Q: How does an antibody grip a surface crowded with lysines and arginines, with small nonpolar patches lying between the charges? That is the problem at this site on large ribosomal subunit protein eL33 from Candidatus Parvarchaeota.

The target: MAKIVSYKRGRKTQKMNQAIASIEKVSNREEAGKYIGKRVEIAFSKTSIKGVVVKPHGNRGKVVIRFRRGLPGQAMNREIKLD

The starting Fv: VH: QVQLQESGPGLVKPSETLSLTCTVSGGSSKNGYYVWGWIRQPPGKGLEWIGSIYYSGNTAYNPSLKSRVTISVDTSKNQFSLKMNSMTAADTAVYYCARAELTSDRKNPDQYFWPIDYWGQGTLVTVSS VL: QSALTQPPSVSGAPGQRVAISCTGSSAYDEDDFYIHWYQQLPRTAPKLLIYGSSNRASGVPDRFSGSQSGTSASLVITGLQPEDEADYFCQSYDIFDRIEVFGTGTKVTVL

The predicted pose of the binder on its target:
């Protein structure tokens, strides 16, 4: 199980399509690295947004997820399906 | 210098299962995040993606082939494999293994791609009685 | 259904400019349309030329360039040389759905 913990704006995109996420039982960078390339999905009431883990973030097991579309403001702390 | 080498039988009977192995040698990437793939090319025709396996262990398959394809990896041997069930004459092709590396765009480093940066030499598989 | 269409062949004399189109079917979204280009010399495996529509791969000469507009991409070869005679394939790759599609291929003939 993963959760969005903060948003991350892309440097040259007009959309907020990246987020930092925590992953259950992942607490260091080496473990986080094993998730790179993992497909994710965040569900809303009538739609979902797909994403991919693209790199570790920091040393505490967090990751950066790139989403296909910009995330709505209500995505904070929302659960993410790991595929 | 990364090298990919396909191995397996060059002749398969109809309805049997194709089993190919790709051996990866040479090269090192401390920060490389790889996707390992299989692509085929019928003689004189174009390229068709079969499927891929990601560093994370996830697989993805061409929807038209998905029901009969399995890709797996053996990291202890630096190998990944293709199994394709129920072979027919239409499956006669050169089979390539391939590596793709997660690569960011030079103009927008937050945009990511997996281009295929290395291909094996290819192995012809003929399906014939 | 995603498909990439290329002209079957193009030709040019040495030193000339040739262009190869890669046109996406109506299934493509231009915001997710990114094209890789591969060169396949006779009886050899393909090799990467361009990724992400416009980035040259390592070791690829400046005479190869790529561009994109909407759901159409173009590979341009300037200063055409005899060794450029090959088949050229475009490829789309959707990192979110993990679907890879190759174009129909274009044979470049150097006259």
């Amino acid at each position: 199980m993963a959760k969005i913990v903060s948003y991350k704006r892309g440097r040259k995109t007009q959309k907020m399509n990246q987020a930092i996420a925590s992953i259950e039982k992942v607490s260091n960078r080496e473990e986080a690295g094993k998730y790179i390339g993992k497909r994710v999905e965040i569900a809303f009431s009538k739609t979902s947004i797909k994403g991919v883990v693209v790199k570790p973030h920091g040393n505490r097991g967090k990751v950066v997820i790139r989403f296909r579309r910009g995330l709505p403001g209500q995505a904070m702390n929302r659960e993410i399906k790991l595929d | 210098q990364v090298q990919l080498q396909e191995s397996g039988p060059g002749l398969v009977k109809p309805s049997e299962t194709l089993s190919l192995t790709c051996t990866v040698s040479g090269g090192s990437s401390k920060n490389g995040y790889y996707v390992w793939g299989w692509i085929r090319q019928p003689p004189g025709k174009g390229l068709e993606w079969i499927g891929s396996i990601y560093y994370s262990g996830n697989t993805a398959y061409n929807p038209s082939l998905k029901s009969r394809v399995t890709i797996s990896v053996d990291t202890s041997k630096n190998q990944f494999s293709l199994k394709m069930n129920s072979m027919t004459a239409a499956d006669t092709a050169v089979y390539y293994c391939a590596r793709a590396e997660l690569t960011s765009d030079r103009k927008n480093p937050d945009q990511y791609f997996w281009p295929i940066d290395y291909w094996g030499q290819g192995t012809l598989v003929t399906v014939s009685s | 259904q995603s498909a990439l269409t290329q002209p079957p062949s193009v030709s040019g004399a040495p030193g000339q400019r040739v262009a190869i189109s890669c046109t996406g079917s109506s299934a493509y979204d231009e915001d997710d349309f990114y094209i890789h280009w591969y060169q396949q010399l006779p009886r050899t495996a393909p090799k990467l030329l361009i990724y992400g529509s416009s980035n040259r791969a390592s070791g690829v000469p400046d005479r190869f360039s790529g561009s994109q507009s909407g759901t159409s991409a173009s590979l341009v070869i300037t200063g055409l040389q005899p060794e450029d005679e090959a088949d050229y394939f475009c490829q789309s790759y959707d990192i979110f759905d993990r679907i890879e599609v190759f174009g129909t291929g274009t044979k470049v003939t150097v006259l």

A: It has to accommodate the charges while covering the patches. Every structure and binding effect here is a computed prediction, not a measurement. HC and LC mark the binder's heavy and light chains, each numbered sequentially, and residues without a prefix are the target's. Each variant is built on the template, the best design so far.

Q: Does HC D110L + LC R98D weaken the predicted interaction?

A: Yes, it weakens in the model, so the template stays. HC D110, in CDR-H3, hydrogen-bonds to Q18 and the R11 backbone, which a leucine side chain cannot do. LC R98, in CDR-L3, hydrogen-bonds to the G37 backbone, though it sits near the like-charged R39. The variant has no reliably modelled pose, so its contacts are unknown and neither change can be singled out.

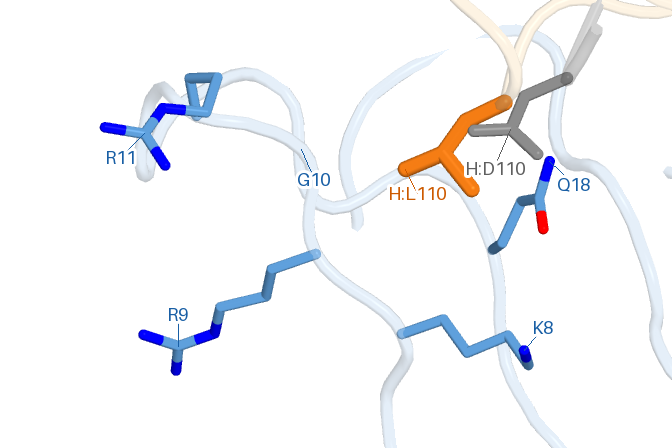
HC D110L near target R9, G10, R11 and Q18, with the old side chain gray, the new one orange and target residues blue. The close-ups each come from a single predicted structure, whose polar contacts are dashed; a bond that most other predictions lack is treated as absent in the text.

Q: Is HC Y55Q bad news for predicted binding?

A: No, the prediction is neutral, and the template stays. This CDR-H2 tyrosine only grazes G33, K34 and I36, and glutamine still brushes the first two, so there is probably little to lose. Two LC salt bridges to R69 also disappear without evident cost.

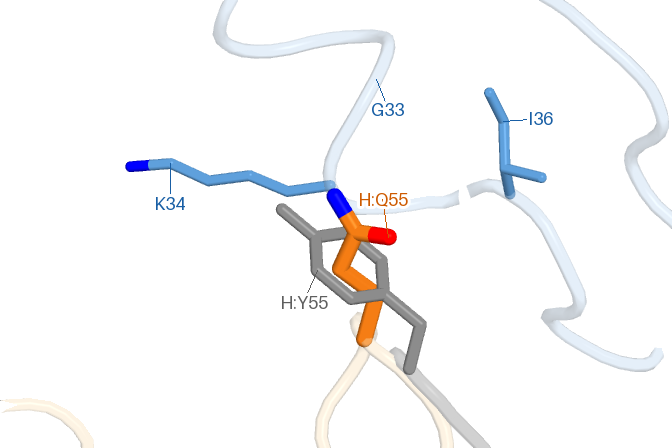
HC Y55Q beside target G33, K34 and I36.

Q: Quick question: does HC G32F make the modelled binding better?

A: Yes, predicted binding goes up, and this becomes the template. Glycine at this CDR-H1 position makes no lasting contact, whereas phenylalanine lies against E30, G33 and I36. G33 has no side chain, which likely leaves room for a ring to settle on the target's helix.

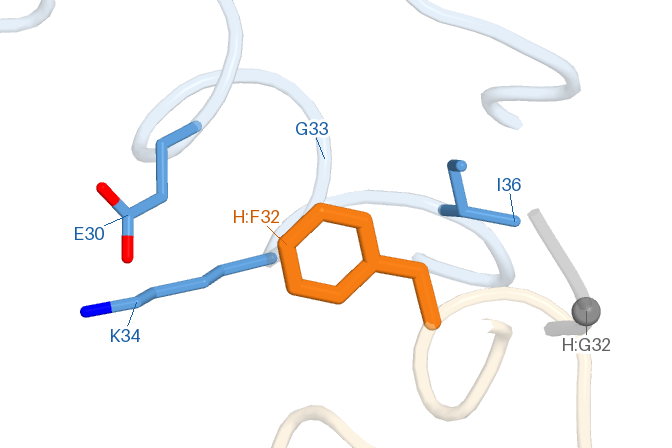
HC G32F with target E30, G33, K34 and I36, the old binder laid onto the new pose.

Q: Classify the predicted effect of HC Y33F + HC D110S on binding: increased, decreased or unchanged?

A: Decreased in the model, so neither is kept. HC position 33 rests on I36 with or without its hydroxyl. Serine at HC 110 merely skims Q18 and R66, giving up the aspartate's hydrogen bonds to them and to the R11 backbone. That makes serine the likelier cause, though the pair does not isolate it.

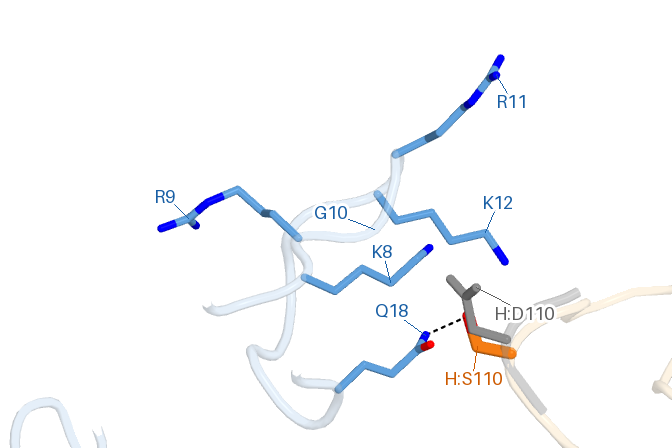
HC D110S near target G10, R11, K12 and Q18.

Q: True or false: HC S28T is predicted to make a weaker binder.

A: False; computed binding barely shifts, and the template stays. Neither serine nor threonine keeps contact with the target here, so the added methyl group presumably has nothing to act on.

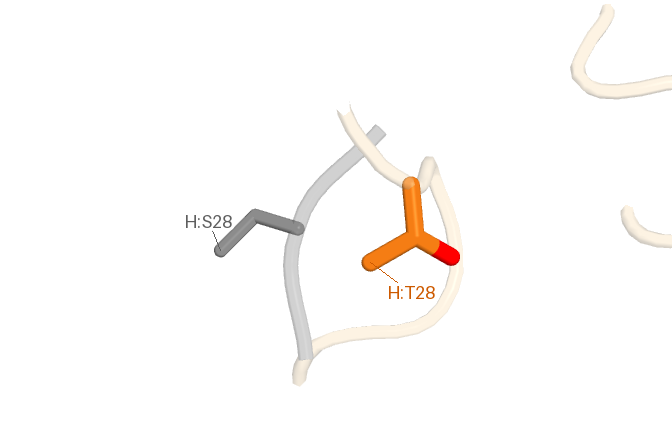
HC S28T, with no target residue close enough to draw.

Q: Is it correct that LC F96Q outperforms the template in predicted binding?

A: No, it is predicted to bind far worse and is dropped. This CDR-L3 phenylalanine nestles among K50, G51, V52, R66, F67 and R68. Glutamine retains only R68, to which it hydrogen-bonds. The binder shifts, and HC D110 loses Q18. A neutral, polar amide seems a poor match for a patch made of strand backbone, nonpolar groups and the carbon stems of basic side chains.

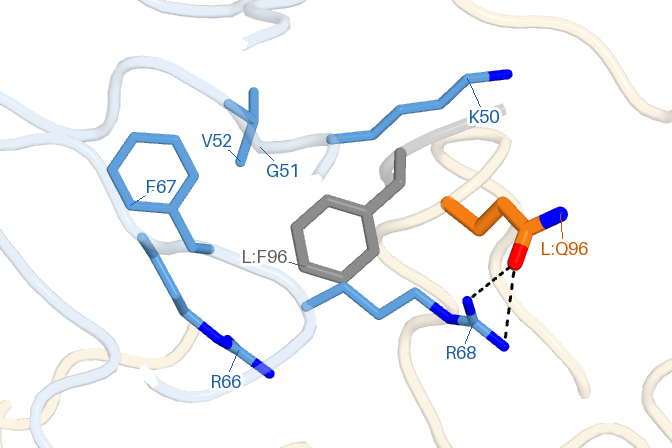
LC F96Q among target K50, G51, V52, R66, F67 and R68.

Q: Does LC F96L weaken the modelled interaction?

A: Yes, the predicted interaction weakens, and phenylalanine stays. Leucine still meets G51, R66, F67 and R68 but misses K50 and V52. Contacts elsewhere rearrange, and HC D110 again loses Q18. Being nonpolar is apparently not sufficient, and shape may matter too.

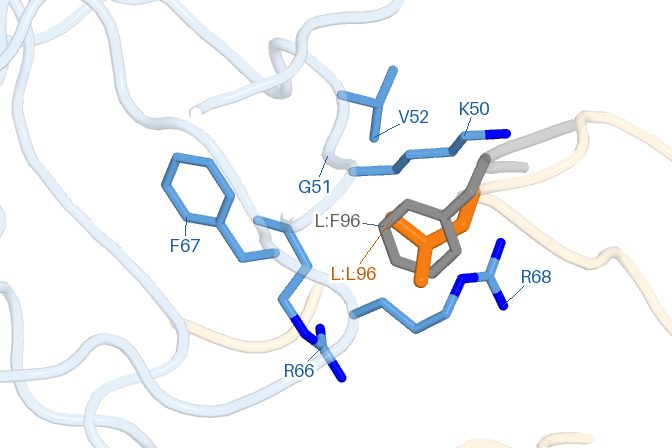
LC F96L with target K50, G51, V52, R66, F67 and R68.

Q: Frankly, is LC F96E bad news for computed binding?

A: Yes, predicted binding suffers, and the template stays. Glutamate forms salt bridges with K50 and R68 but leaves the rest of the ring's patch, and the pose moves. Those charge pairs may explain why it costs less than glutamine.

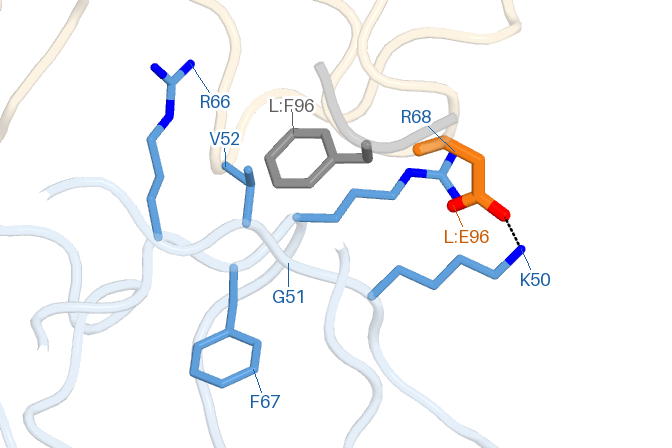
LC F96E beside target K50, V52, R66 and R68.

Q: Does HC Y33W + HC D110N improve predicted binding?

A: No, it binds worse in the model, and neither is kept. Tryptophan, despite its size, loses the tyrosine's contact with I36. Asparagine hydrogen-bonds to K8 and, through its backbone, to Q18, but lacks the aspartate's bonds to R11 and R66. Removing a negative charge in such basic surroundings may hurt, though either change could be responsible.

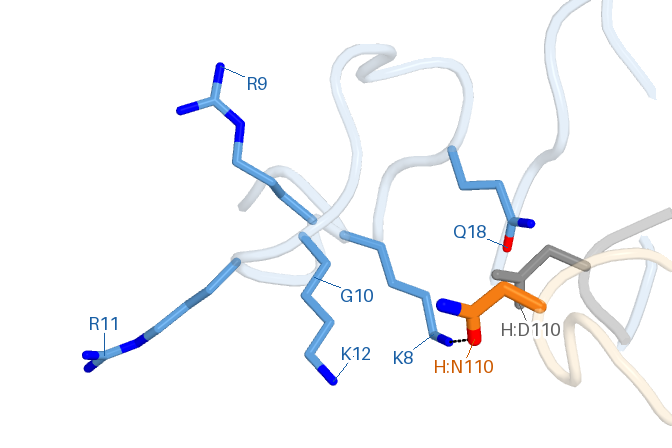
HC D110N near target K8, R11, K12 and Q18.

Q: How would you classify predicted binding with HC Y112K + LC R98P: increased, decreased or unchanged?

A: Decreased, by the prediction, so the template stays. HC Y112 lies across V54 and R66, whereas lysine hardly reaches V54 and brings positive charge to a basic surface. Proline at LC 98 still touches R39 but loses the hydrogen bond to the G37 backbone. New bonds to R39 from HC Y54 and LC I95 apparently do not compensate.

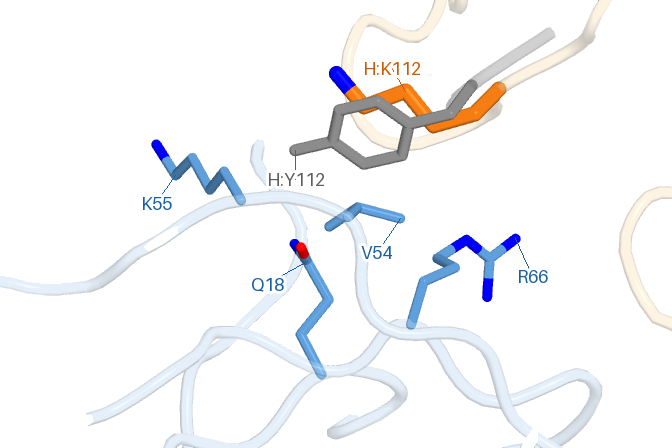
HC Y112K with target Q18, V54, K55 and R66.

Q: True or false: HC K107Y + LC F96V gives a weaker binder in the model.

A: False; predicted binding hardly moves, and the template stays. HC K107 only brushes K12, and tyrosine there finds no stable partner. Valine at LC 96 keeps K50, G51 and R68 but loses V52, R66 and F67. The binder shifts, bringing HC F32 onto P56 and HC Y54 onto I36. That might offset the missing ring, but the contacts do not clearly explain why this pair is tolerated.

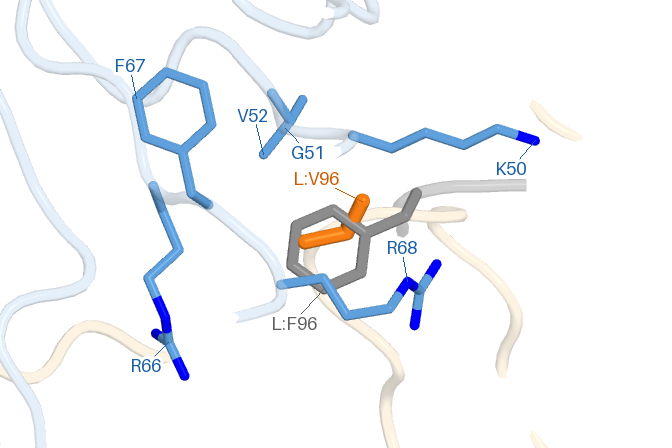
LC F96V among target K50, G51, V52, R66, F67 and R68.

Q: Is it fair to say that HC F32Y + HC Y112G is expected to outperform the template?

A: No, it underperforms in the prediction and is dropped. Tyrosine at HC 32 keeps G33 but trades E30 and I36 for K34. Glycine at HC 112 removes the ring covering V54 and R66, and the HC D110 backbone loses its bond to R66. Lost packing at either position could account for it.

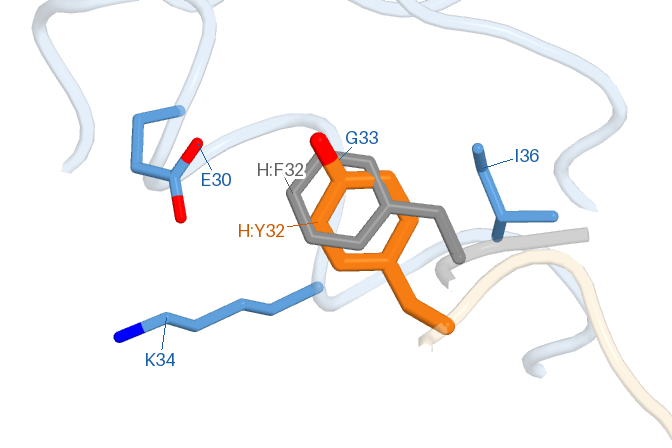
HC F32Y beside target E30, G33, K34 and I36.

Q: Does HC F32I + LC F96M weaken the computed interaction?

A: Yes, it is predicted to weaken, so both phenylalanines stay. Isoleucine keeps G33 but exchanges E30 and I36 for R29 and P56. Methionine retains the ring's partners except K50. The pose shifts, and HC Y33 leaves I36. Flat rings may fit these surfaces better, but the two effects cannot be separated.

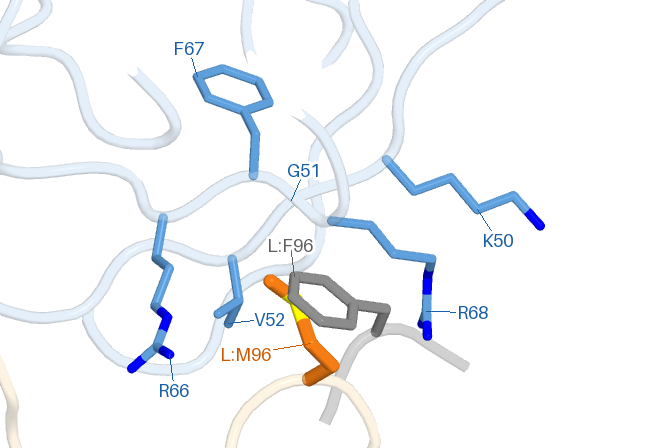
LC F96M with target K50, G51, V52, R66, F67 and R68.

Q: Is HC S56G + HC Q111R bad news for modelled binding?

A: No, good news: predicted binding rises, and both changes enter the template. HC position 56 only grazes K34 before and after. Arginine at HC 111 replaces a hydrogen bond to R66 with a nearby like charge, so the local contacts do not explain the gain. It may be indirect, since HC F32 now reaches P56, HC Y33 reaches K55 and HC W114 trades V52 for I36.

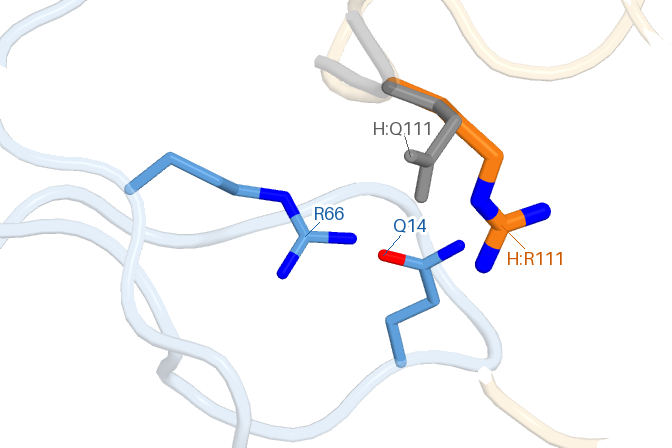
HC Q111R near target Q14 and R66.

Q: Quick question: does HC W114V make predicted binding better?

A: Yes, it goes up in the model, and this becomes the template. The CDR-H3 tryptophan leans on I36, while valine has no persistent target contact. Removing the bulk may let other residues settle: HC Y54 gains I36, HC N58 gains K38 and HC L102 regains V54. HC R111 also stops crowding R66, although HC D110 loses its hydrogen bond to Q18.

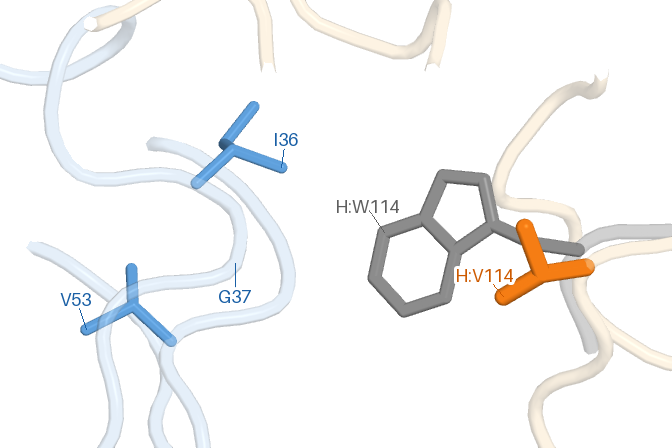
HC W114V beside target I36, G37 and V53.

Q: Classify the computed effect of HC N108D on binding: increased, decreased or unchanged?

A: Essentially unchanged in the prediction, so it is not kept. Neither side chain holds a target contact from this CDR-H3 position, though HC D110 recovers its bond to Q18. An added negative charge seems to do little without a partner.

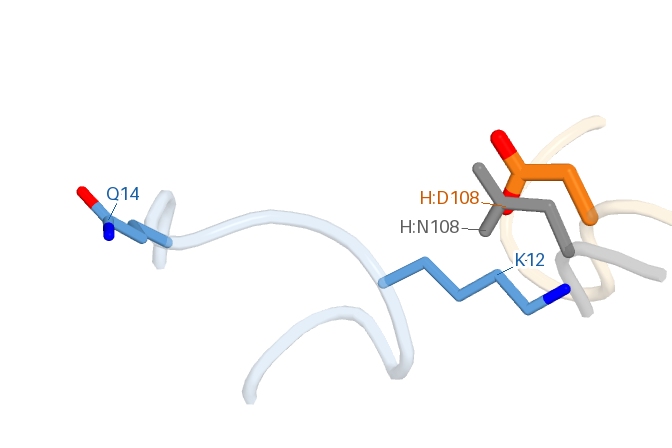
HC N108D near target K12 and Q14.

Q: Which design is best overall?

A: The one carrying HC G32F + HC S56G + HC Q111R + HC W114V. It is predicted to bind far better than the start, with moderate confidence in the modelled interface.

Its sequence: VH: QVQLQESGPGLVKPSETLSLTCTVSGGSSKNFYYVWGWIRQPPGKGLEWIGSIYYGGNTAYNPSLKSRVTISVDTSKNQFSLKMNSMTAADTAVYYCARAELTSDRKNPDRYFVPIDYWGQGTLVTVSS VL: QSALTQPPSVSGAPGQRVAISCTGSSAYDEDDFYIHWYQQLPRTAPKLLIYGSSNRASGVPDRFSGSQSGTSASLVITGLQPEDEADYFCQSYDIFDRIEVFGTGTKVTVL

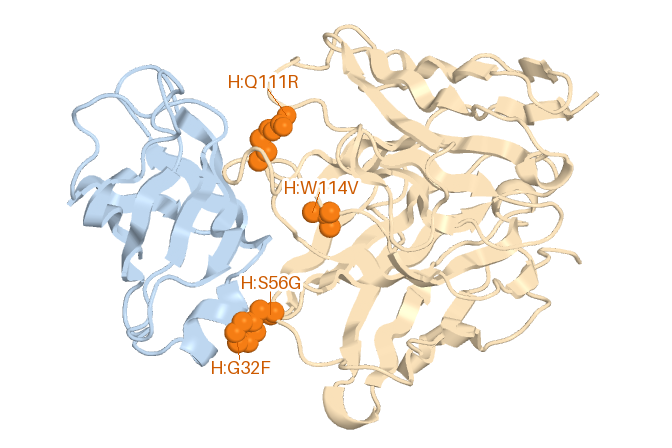
The whole final complex, with the target pale blue, the binder pale orange and side chains that differ from the start as orange spheres.

Q: What does this target want from a binder?

A: The predictions favor rings on its exposed patches: phenylalanine at HC 32 over G33 and I36, phenylalanine at LC 96 across G51, V52 and R66 to R68, and probably tyrosine at HC 112 on V54 and R66. The favored design also places acids where they have partners, with LC D32, LC D94 and LC D97 pairing with R68, and LC D97 with K50 as well. At HC 114, the smaller valine is preferred to tryptophan.

They favor keeping HC D110 and LC R98, perhaps for their hydrogen bonds, although the evidence for these and for HC Y112 comes only from paired changes. Likewise, HC G56 and HC R111 are supported only together. Changes at positions with little target contact mostly do little on their own. What the predictions disfavor is leucine, glutamate or especially glutamine in place of the ring at LC 96.